# Side-chain swaps in a minibinder against a DUF4142 protein

The target, a DUF4142 domain-containing protein from Myxococcaceae (possibly just one domain of it): MSKANWKTRAVTAAVMTGLMGFSAHANDEEKQQKHEMKQGKAVGEAAAKRVQYVGKLAVFNNRQIKLARLAEQQATDPQVKQFATRLREDHENSQSQLRTWAQAQKLQISALSDSNVTSEDQTGTGGSGVQQGYQEKMKGTGEKLGKAIDQSNEEITKLQEKEGPEFDKAFLTRIAEDQKKGKEVLKEGRKEYKNDATFLALLSDTERVVSGNETQAKELEKQMKKK

The starting minibinder, 83 residues long: QKSDLKLVVSVMLEFLDDMEDYLEENSSKKSKSELRSAFDEKRKEFEDYLETAKNNGKITEDQAQFLKKALHAYAPLLLYLYI

Backbone model:
């Protein structure tokens, strides 16, 4: 059971009074409200798409970290172990960048309270339309990502059952395939988010790393076949 | 009023920080099932706080619904970044 700071602060907040209700105002711009709702819904949907995309990258990074940790313990070739350590560090760094991005998204919650959830916001383009679009688009996302995690864990368990050079080869093959797929997902994201310089830089940094990992995994895989 | 809403929002931000701290401390120590269950329990506790704040007149029904929906959208992202 958590004894979190928020519970103490919540008790303090609960004793305060003075909240008022909203005034209803006549609005004769029903056509404008419909247009603004549609535009807000599209904004909300776009925001949800980015969260879904980031969730996909997070699952991808966690999978690579788990695979790398397994190979650090179980690989027999020293070059494969060394590659696994680098792979883990690369994806831990990518995941850290995603967490920093997610922390910045909490500022939207604060900004919404500052922009005021008054009758102005409730009747404007940013309020209900954005929220509705976001929620509709996010539906089912947790279930999809959870299934992807479960499938990934099953594949990792099967890889773990291999031993010796057979493990090393299977690991390298899996990583090369994963990094190639990851590179394509990152390229698609760079096209989608080309107008967001901060997010684009995050995606570009990760793509550079993923491309290098794909190349090294293929080089090691080739060396293993010569043996 | 405005100050009451700001206080409730600040409590929500603190709660989200506490959830992230929990995940960071426990993601390597506990199973995915244990983390999801504890995470869901913590989320429900905060939803109860929002409902109470609404019932006590600190925030409106619309404000409470907005914050609950933001919580439902954001909390899965935190969970996925750590499991």
């Amino acid at each position: 059971m958590s004894k979190a700071n928020w519970k103490t602060r919540a008790v303090t907040a609960a004793v305060m009074t003075g909240l008022m209700g909203f005034s209803a105002h006549a609005n004769d711009e029903e056509k404008q409200q419909k247009h603004e709702m549609k535009q807000g819904k599209a904004v909300g949907e776009a925001a949800a798409k980015r969260v879904q995309y980031v969730g996909k990258l997070a699952v991808f990074n966690n999978r690579q970290i788990k695979l790398a940790r397994l190979a650090e313990q179980q690989a027999t070739d020293p070059q494969v172990k060394q590659f696994a350590t680098r792979l883990r560090e690369d994806h831990e760094n990518s995941q850290s960048q995603l967490r920093t991005w997610a922390q910045a998204q909490k500022l939207q919650i604060s900004a919404l309270s500052d922009s005021n959830v008054t009758s102005e916001d409730q009747t404007g383009t940013g309020g209900s339309g954005v929220q509705q679009g976001y929620q509709e688009k996010m539906k089912g996302t947790g279930e999809k990502l959870g299934k992807a995690i479960d499938q990934s864990n099953e594949e990792i368990t099967k890889l773990q059952e291999k031993e010796g050079p057979e493990f090393d080869k299977a690991f390298l093959t899996r990583i090369a395939e994963d990094q190639k797929k990851g590179k394509e997902v990152l390229k698609e994201g760079r096209k989608e988010y080309k107008n967001d310089a901060t997010f684009l830089a995050l995606l570009s940094d990760t793509e550079r790393v993923v491309s290098g990992n794909e190349t090294q995994a293929k080089e090691l895989e080739k060396q293993m076949k010569k043996k | 009023q405005k100050s009451d809403l700001k206080l409730v929002v600040s409590v929500m931000l603190e709660f989200l920080d506490d959830m992230e701290d929990y995940l960071e401390e426990n993601s390597s120590k506990k199973s995915k099932s244990e983390l999801r269950s504890a995470f869901d329990e913590k989320r429900k506790e905060f939803e109860d706080y929002l409902e109470t704040a609404k019932n006590n007149g600190k925030i409106t029904e619309d404000q409470a619904q907005f914050l609950k929906k933001a919580l439902h959208a954001y909390a899965p992202l935190l969970l996925y970044l750590y499991i």

The site is mostly helical. Initially, binder helix 1 lies along target K106, I109 and S110, helix 2 reaches target D150, and helix 3 meets a largely nonpolar patch including target V51, V54, L98 and L145. All structures and binding outcomes here are computed, and none is measured. Each variant is built on and compared with the parent, the best design up to that point.

## K32P

Binder K32, in helix 2, forms a salt bridge with target D150. Our model estimates that swapping it for proline greatly boosts binding, and the variant becomes the parent.

P32 rests against target I149, and the binder shifts, bringing its R36 to target G142 and its F66 to target M20. A compact nonpolar ring may seat helix 2 better than a flexible lysine, whose exposed salt bridge competes with water.

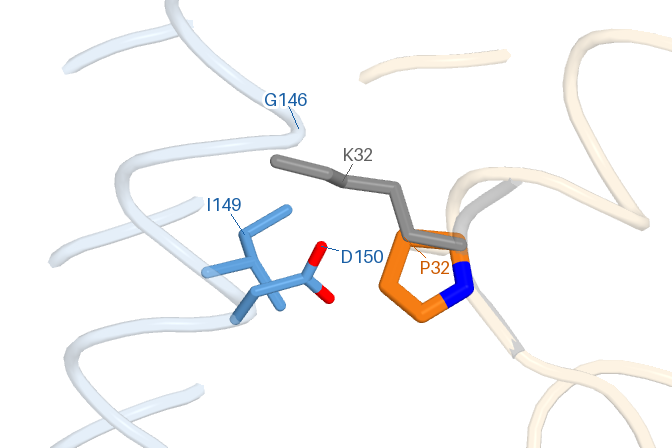
K32P near target G146, I149 and D150, with the old binder overlaid on the new pose, the old side chain gray, the new one orange and target residues blue. Throughout, dashed lines are the polar contacts of just the one model drawn; only those that persist from model to model count as bonds in the text.

## L13A, L67F and Y82W

Binder L13 lies against target I109, L67 grazes the same residue, and Y82 leans on target R99. Following these swaps, the binder is predicted to bind far more weakly.

The variant has no reliable pose. Alanine may leave a gap beside target I109, or the larger rings may crowd their surroundings.

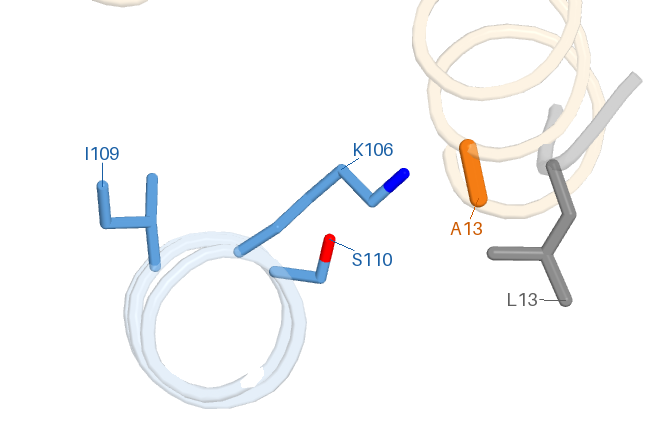
L13A beside target K106, I109 and S110.

## V9Y, A70F and Y74S

Binder V9 touches target S110, A70 sits against target M16 and I109, and Y74 covers target A102, Q105 and K106. Predicted binding by this variant trails far behind the parent's.

Y9 and S74 hydrogen-bond to target S113 and Y134, respectively, while F70 only brushes target Y134 and Q135. The binder moves, and P32 leaves target I149. The new hydrogen bonds probably cannot repay the lost packing.

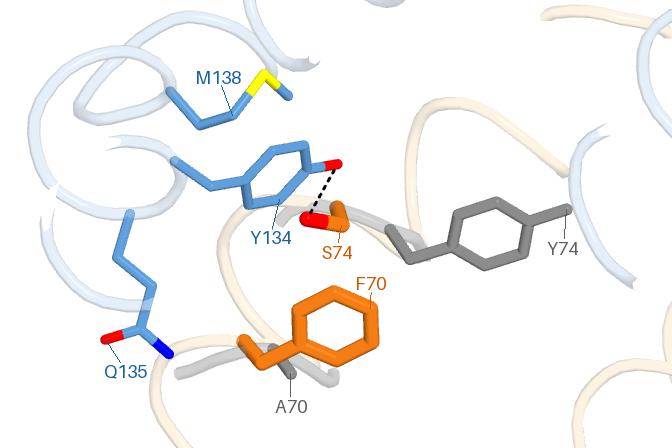
Y74S and A70F near target Y134, Q135 and M138, with the old binder overlaid on the new pose.

## L5Y, D62L and A70M

Binder L5 grazes target S113, D62 grazes target T118 and Q122, and A70 contacts target M16 and I109. With all three swapped, the computed outcome is essentially no change in binding, so the parent stays.

Y5 packs against target S113, L62 reaches target E120 and T123, and M70 keeps alanine's partners. These positions seem to accommodate extra bulk without profiting from it.

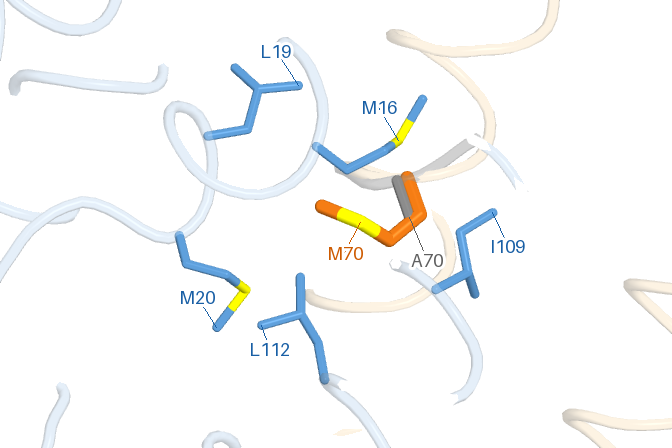
A70M among target M16, L19, M20, I109 and L112.

## L16V, F66Y and L77F

Binder L16 lies on target K106, F66 on target M20, L112, S113 and T118, and L77 on target V51, V54, W101 and Q105. The model estimates that these swaps sharply diminish binding.

No dependable pose emerges. Valine's shorter reach, a buried tyrosine hydroxyl or an oversized ring at 77 could each be responsible.

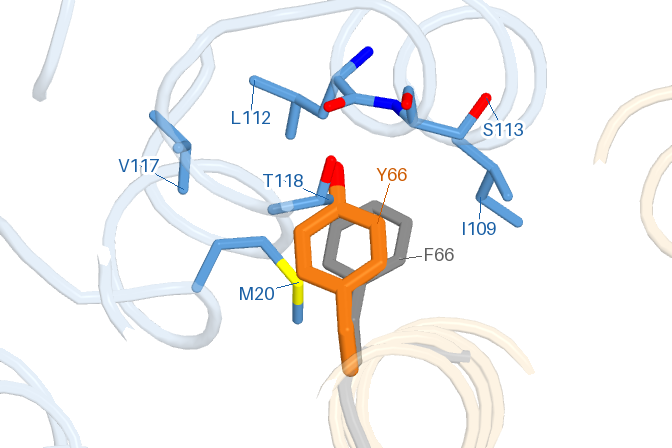
F66Y near target M20, I109, L112 and S113, with the variant overlaid on the parent's pose.

## K69I, L81I and I83T

Binder K69 touches target M20 and Q131, and I83 touches target I149. Binder L81 packs against target L98 and R99, its backbone hydrogen-bonding to target Q95 and R99. After the swaps, modelled binding is weaker.

I69 meets target V130 and Q131, I81 keeps target R99 but loses L98, and T83 makes only glancing contacts as the pose shifts. Poorer nonpolar packing at the binder's C-terminus is a plausible cause.

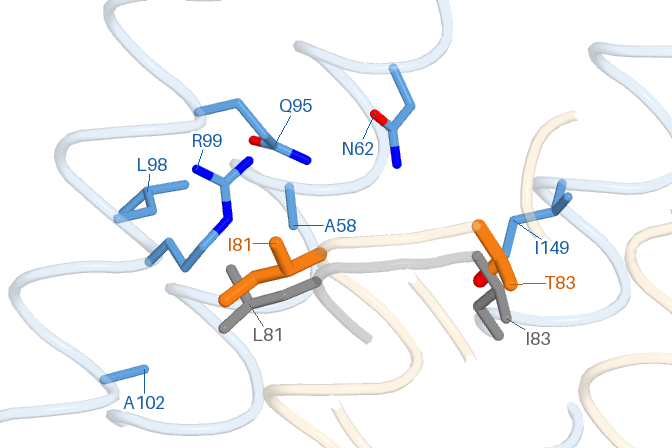
L81I and I83T near target N62, Q95, L98, R99 and I149.

## L13Q, E20Q and R36Q

Binder L13 contacts target I109, and E20 skims target Q103. Binder R36 lies on target G142 and E143, hydrogen-bonding to the glycine backbone. Expected binding by this variant falls short of the parent's.

Q13 hydrogen-bonds to target S110, Q20 remains peripheral, and Q36 hardly reaches target G142. Lost leucine packing or lost arginine reach could account for the decline.

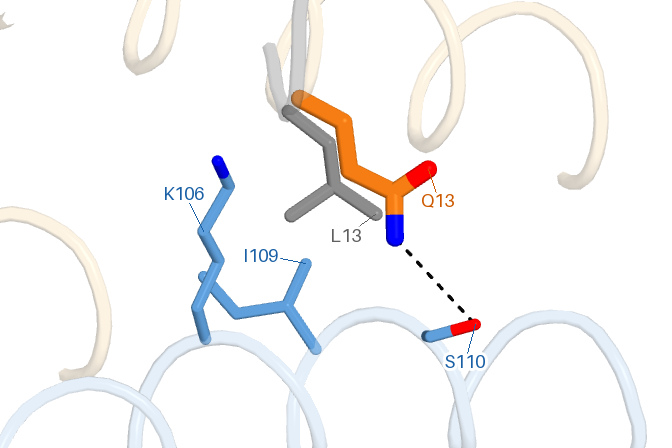
L13Q, from the triple variant, beside target K106, I109 and S110.

## L13Q

Here glutamine alone replaces binder L13, the helix 1 residue against target I109. The predicted outcome is a large decline.

Q13 merely brushes target S110, and the pose shifts, taking binder F66 off target M20 and S113. A polar amide appears to be a poor substitute for leucine on this surface. The contacts do not clearly explain why the triple variant suffers less.

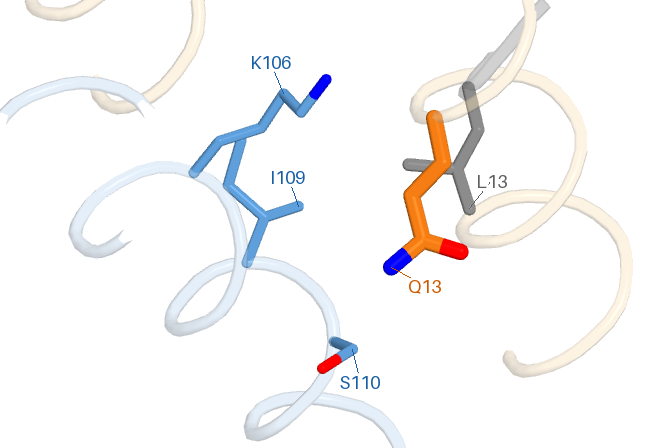
L13Q alone beside target K106, I109 and S110.

## D62L, A73F and L77I

Binder D62 sits at the fringe of target T118 and Q122, A73 touches target M16 and L19, and L77 contacts target V51, V54, W101 and Q105. Our model estimates that the swaps improve binding, and all three carry forward.

In a shifted pose, F73 spreads across target A47, R50, V51 and Q105. I77 retains target V51, V54 and W101, while L62 stays marginal. The ring may fill space that alanine leaves empty, although no variant isolates its contribution.

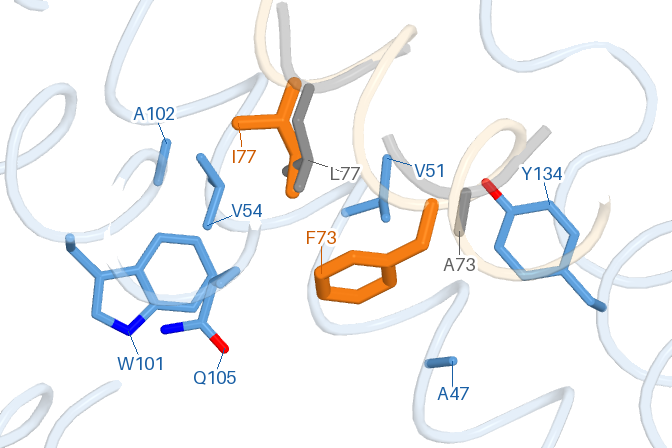
A73F and L77I among target A47, V51, V54, W101 and Q105.

## R36K, Y74Q and I83T

In the new parent, binder R36 grazes target G142 and G146, Y74 rests on target A102 and K106, and I83 on target I149. Following these swaps, the binder is expected to bind more weakly.

It adopts a different pose, in which K36 has no lasting partner, Q74 skims target I109 and T83 skims target K66. Smaller polar side chains at 74 and 83 probably give up packing that helps position helix 3.

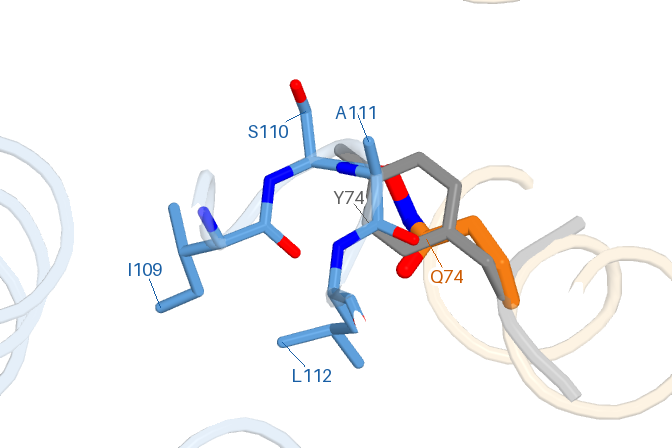
Y74Q near target I109, S110, A111 and L112, with the old binder overlaid on the new pose.

## L13W, P32M and I77A

Binder L13 contacts target K106 and I109, P32 contacts target I149, and I77 contacts target V51, V54 and W101. Computed binding by this variant lags far behind the parent's.

The model finds no trustworthy pose. Tryptophan may be too bulky, methionine may undo proline's fit, or alanine may leave a cavity beside target W101.

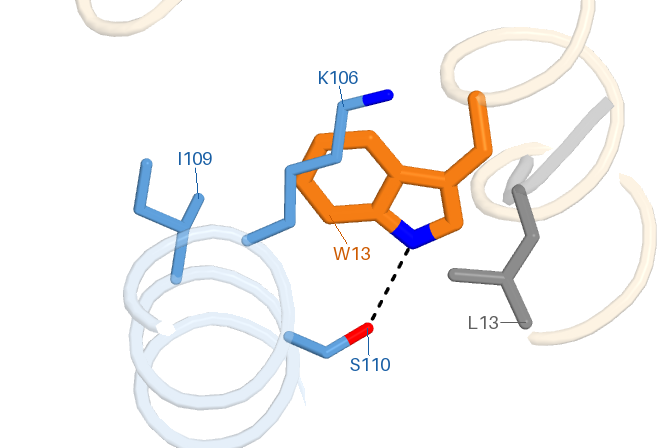
L13W beside target K106, I109 and S110.

## L16A

Binder L16, in helix 1, packs against target K106 and is shortened to alanine. The modelled result is a steep drop in binding.

A16 scarcely reaches the lysine. Leucine probably covers the hydrocarbon stem of target K106, which a methyl group cannot do, and the earlier loss with a variant containing L16V fits this reading.

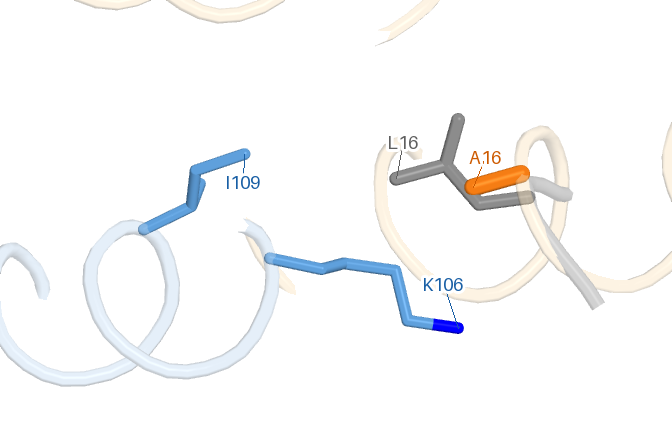
L16A beside target K106 and I109.

## K6Q, Y74F and I83T

Binder K6 touches target S113, Y74 touches target A102 and K106, and I83 touches target I149. The model estimates that these swaps greatly weaken binding.

The pose shifts. Q6 hydrogen-bonds to target D114, F74 packs against target Q105, K106 and I109, and T83 makes only faint contacts. These changes do not readily explain so large a loss. I83T recurs in weakened variants but is never tested alone.

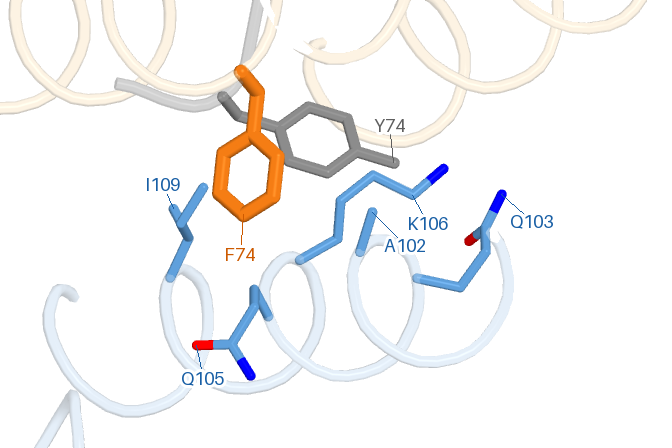
Y74F among target A102, Q103, Q105, K106 and I109.

## L5M, E20A and I77L

Binder L5 lies on target L112 and S113, and I77 on target V51, V54 and W101. Binder E20 forms a salt bridge with target R99 and a hydrogen bond with target Q103. After the swaps, the binder is predicted to bind more strongly, and this variant becomes the parent.

M5 only skims target S113, A20 has no stable contact, and the restored L77 meets target V54, W101 and A102. In the shifted pose, binder P32, R36 and F66 pick up target G146, E143 and S113, respectively. Better overall seating may outweigh the lost polar bonds.

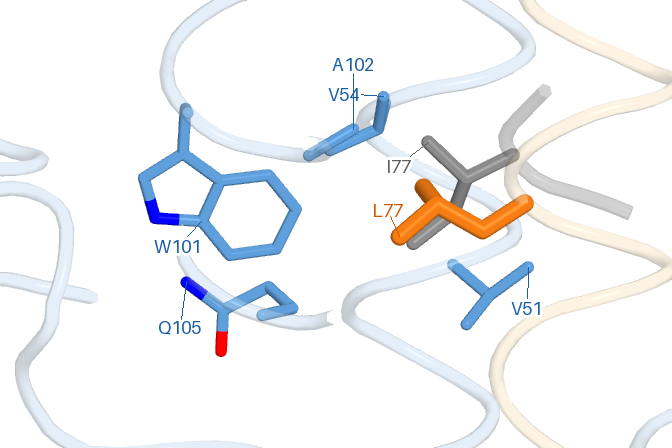
I77L among target V51, V54, W101, A102 and Q105.

## P32E, K69R and Y80E

Binder P32 touches target G146 and I149, and K69 touches target M20. Binder Y80 packs among target V51, G55, M138, T141, G142 and L145, hydrogen-bonding to the G142 backbone. Predicted binding by this variant resembles that of the parent, which is retained.

The binder shifts. E32 forms a salt bridge with target K66, E80 hydrogen-bonds to target N62, and R69 hydrogen-bonds to target Q135 but nears the like charge of target K139. New polar contacts may roughly offset the lost packing.

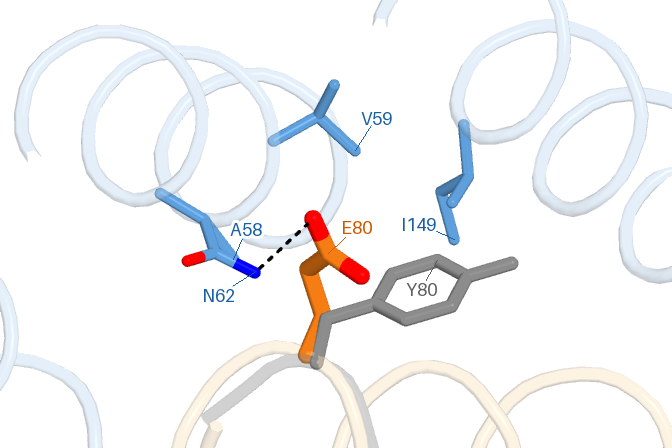
Y80E near target A58, V59, N62 and I149, with the old binder overlaid on the new pose.

## L13Y

Binder L13, now resting on target K106, is swapped for tyrosine. The computed outcome is a large decline in binding.

Y13 packs against target K106, I109 and S110 and hydrogen-bonds to the nearby target backbone, so the contacts alone do not explain the loss. Since variants with alanine, glutamine or tryptophan here also fare worse, the position seems to need leucine's size and nonpolar character together.

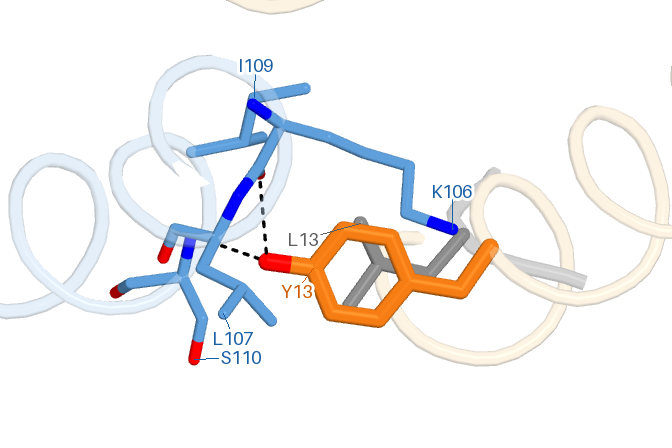
L13Y beside target K106, L107, I109 and S110.

## The final design

The best design overall is the L5M, E20A and I77L variant: QKSDMKLVVSVMLEFLDDMADYLEENSSKKSPSELRSAFDEKRKEFEDYLETAKNNGKITELQAQFLKKALHFYAPLLLYLYI

It differs from the start by L5M, E20A, K32P, D62L and A73F. Its interface is modelled with confidence, and its predicted binding is far stronger than the starting design's.

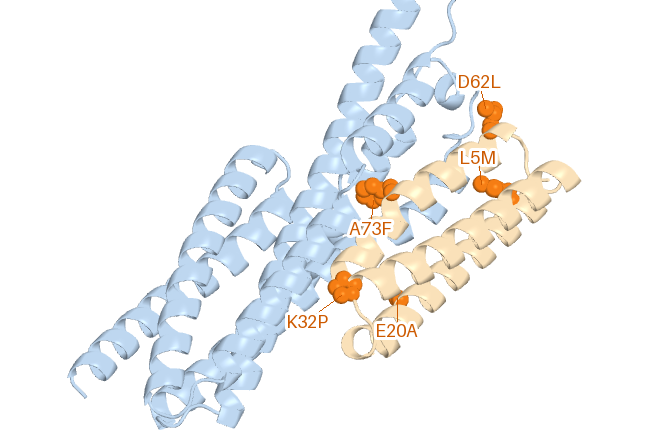
The final complex, with the target pale blue, the binder pale orange and side chains that differ from the start as orange spheres.

## What the target wants from a binder

The predictions favor leucines at binder positions 13 and 16 against target K106, which also forms a salt bridge with binder D17. Proline at binder 32, beside target I149, gives the only gain traceable to a single swap.

Evidence for the rest comes from combined swaps. The favored designs place binder F66 against target L112, F73 against target V51 and Q105, and Y74 against target A102 and K106. They keep leucine or isoleucine at binder 77 by target V54 and W101, with binder L81 on target L98 and I83 on target I149. Binder Y80 packs extensively, though a variant with glutamate there and two other swaps holds level. Binder positions 5, 20 and 62 appear permissive.

The models disfavor polar or aromatic replacements at binder 13, shortening binder 16 and, less certainly, replacing Y74 or I83. Extra hydrogen bonds do not reliably raise predicted affinity, and two of the gains come with the loss of a salt bridge. Well-fitted nonpolar packing appears to matter more.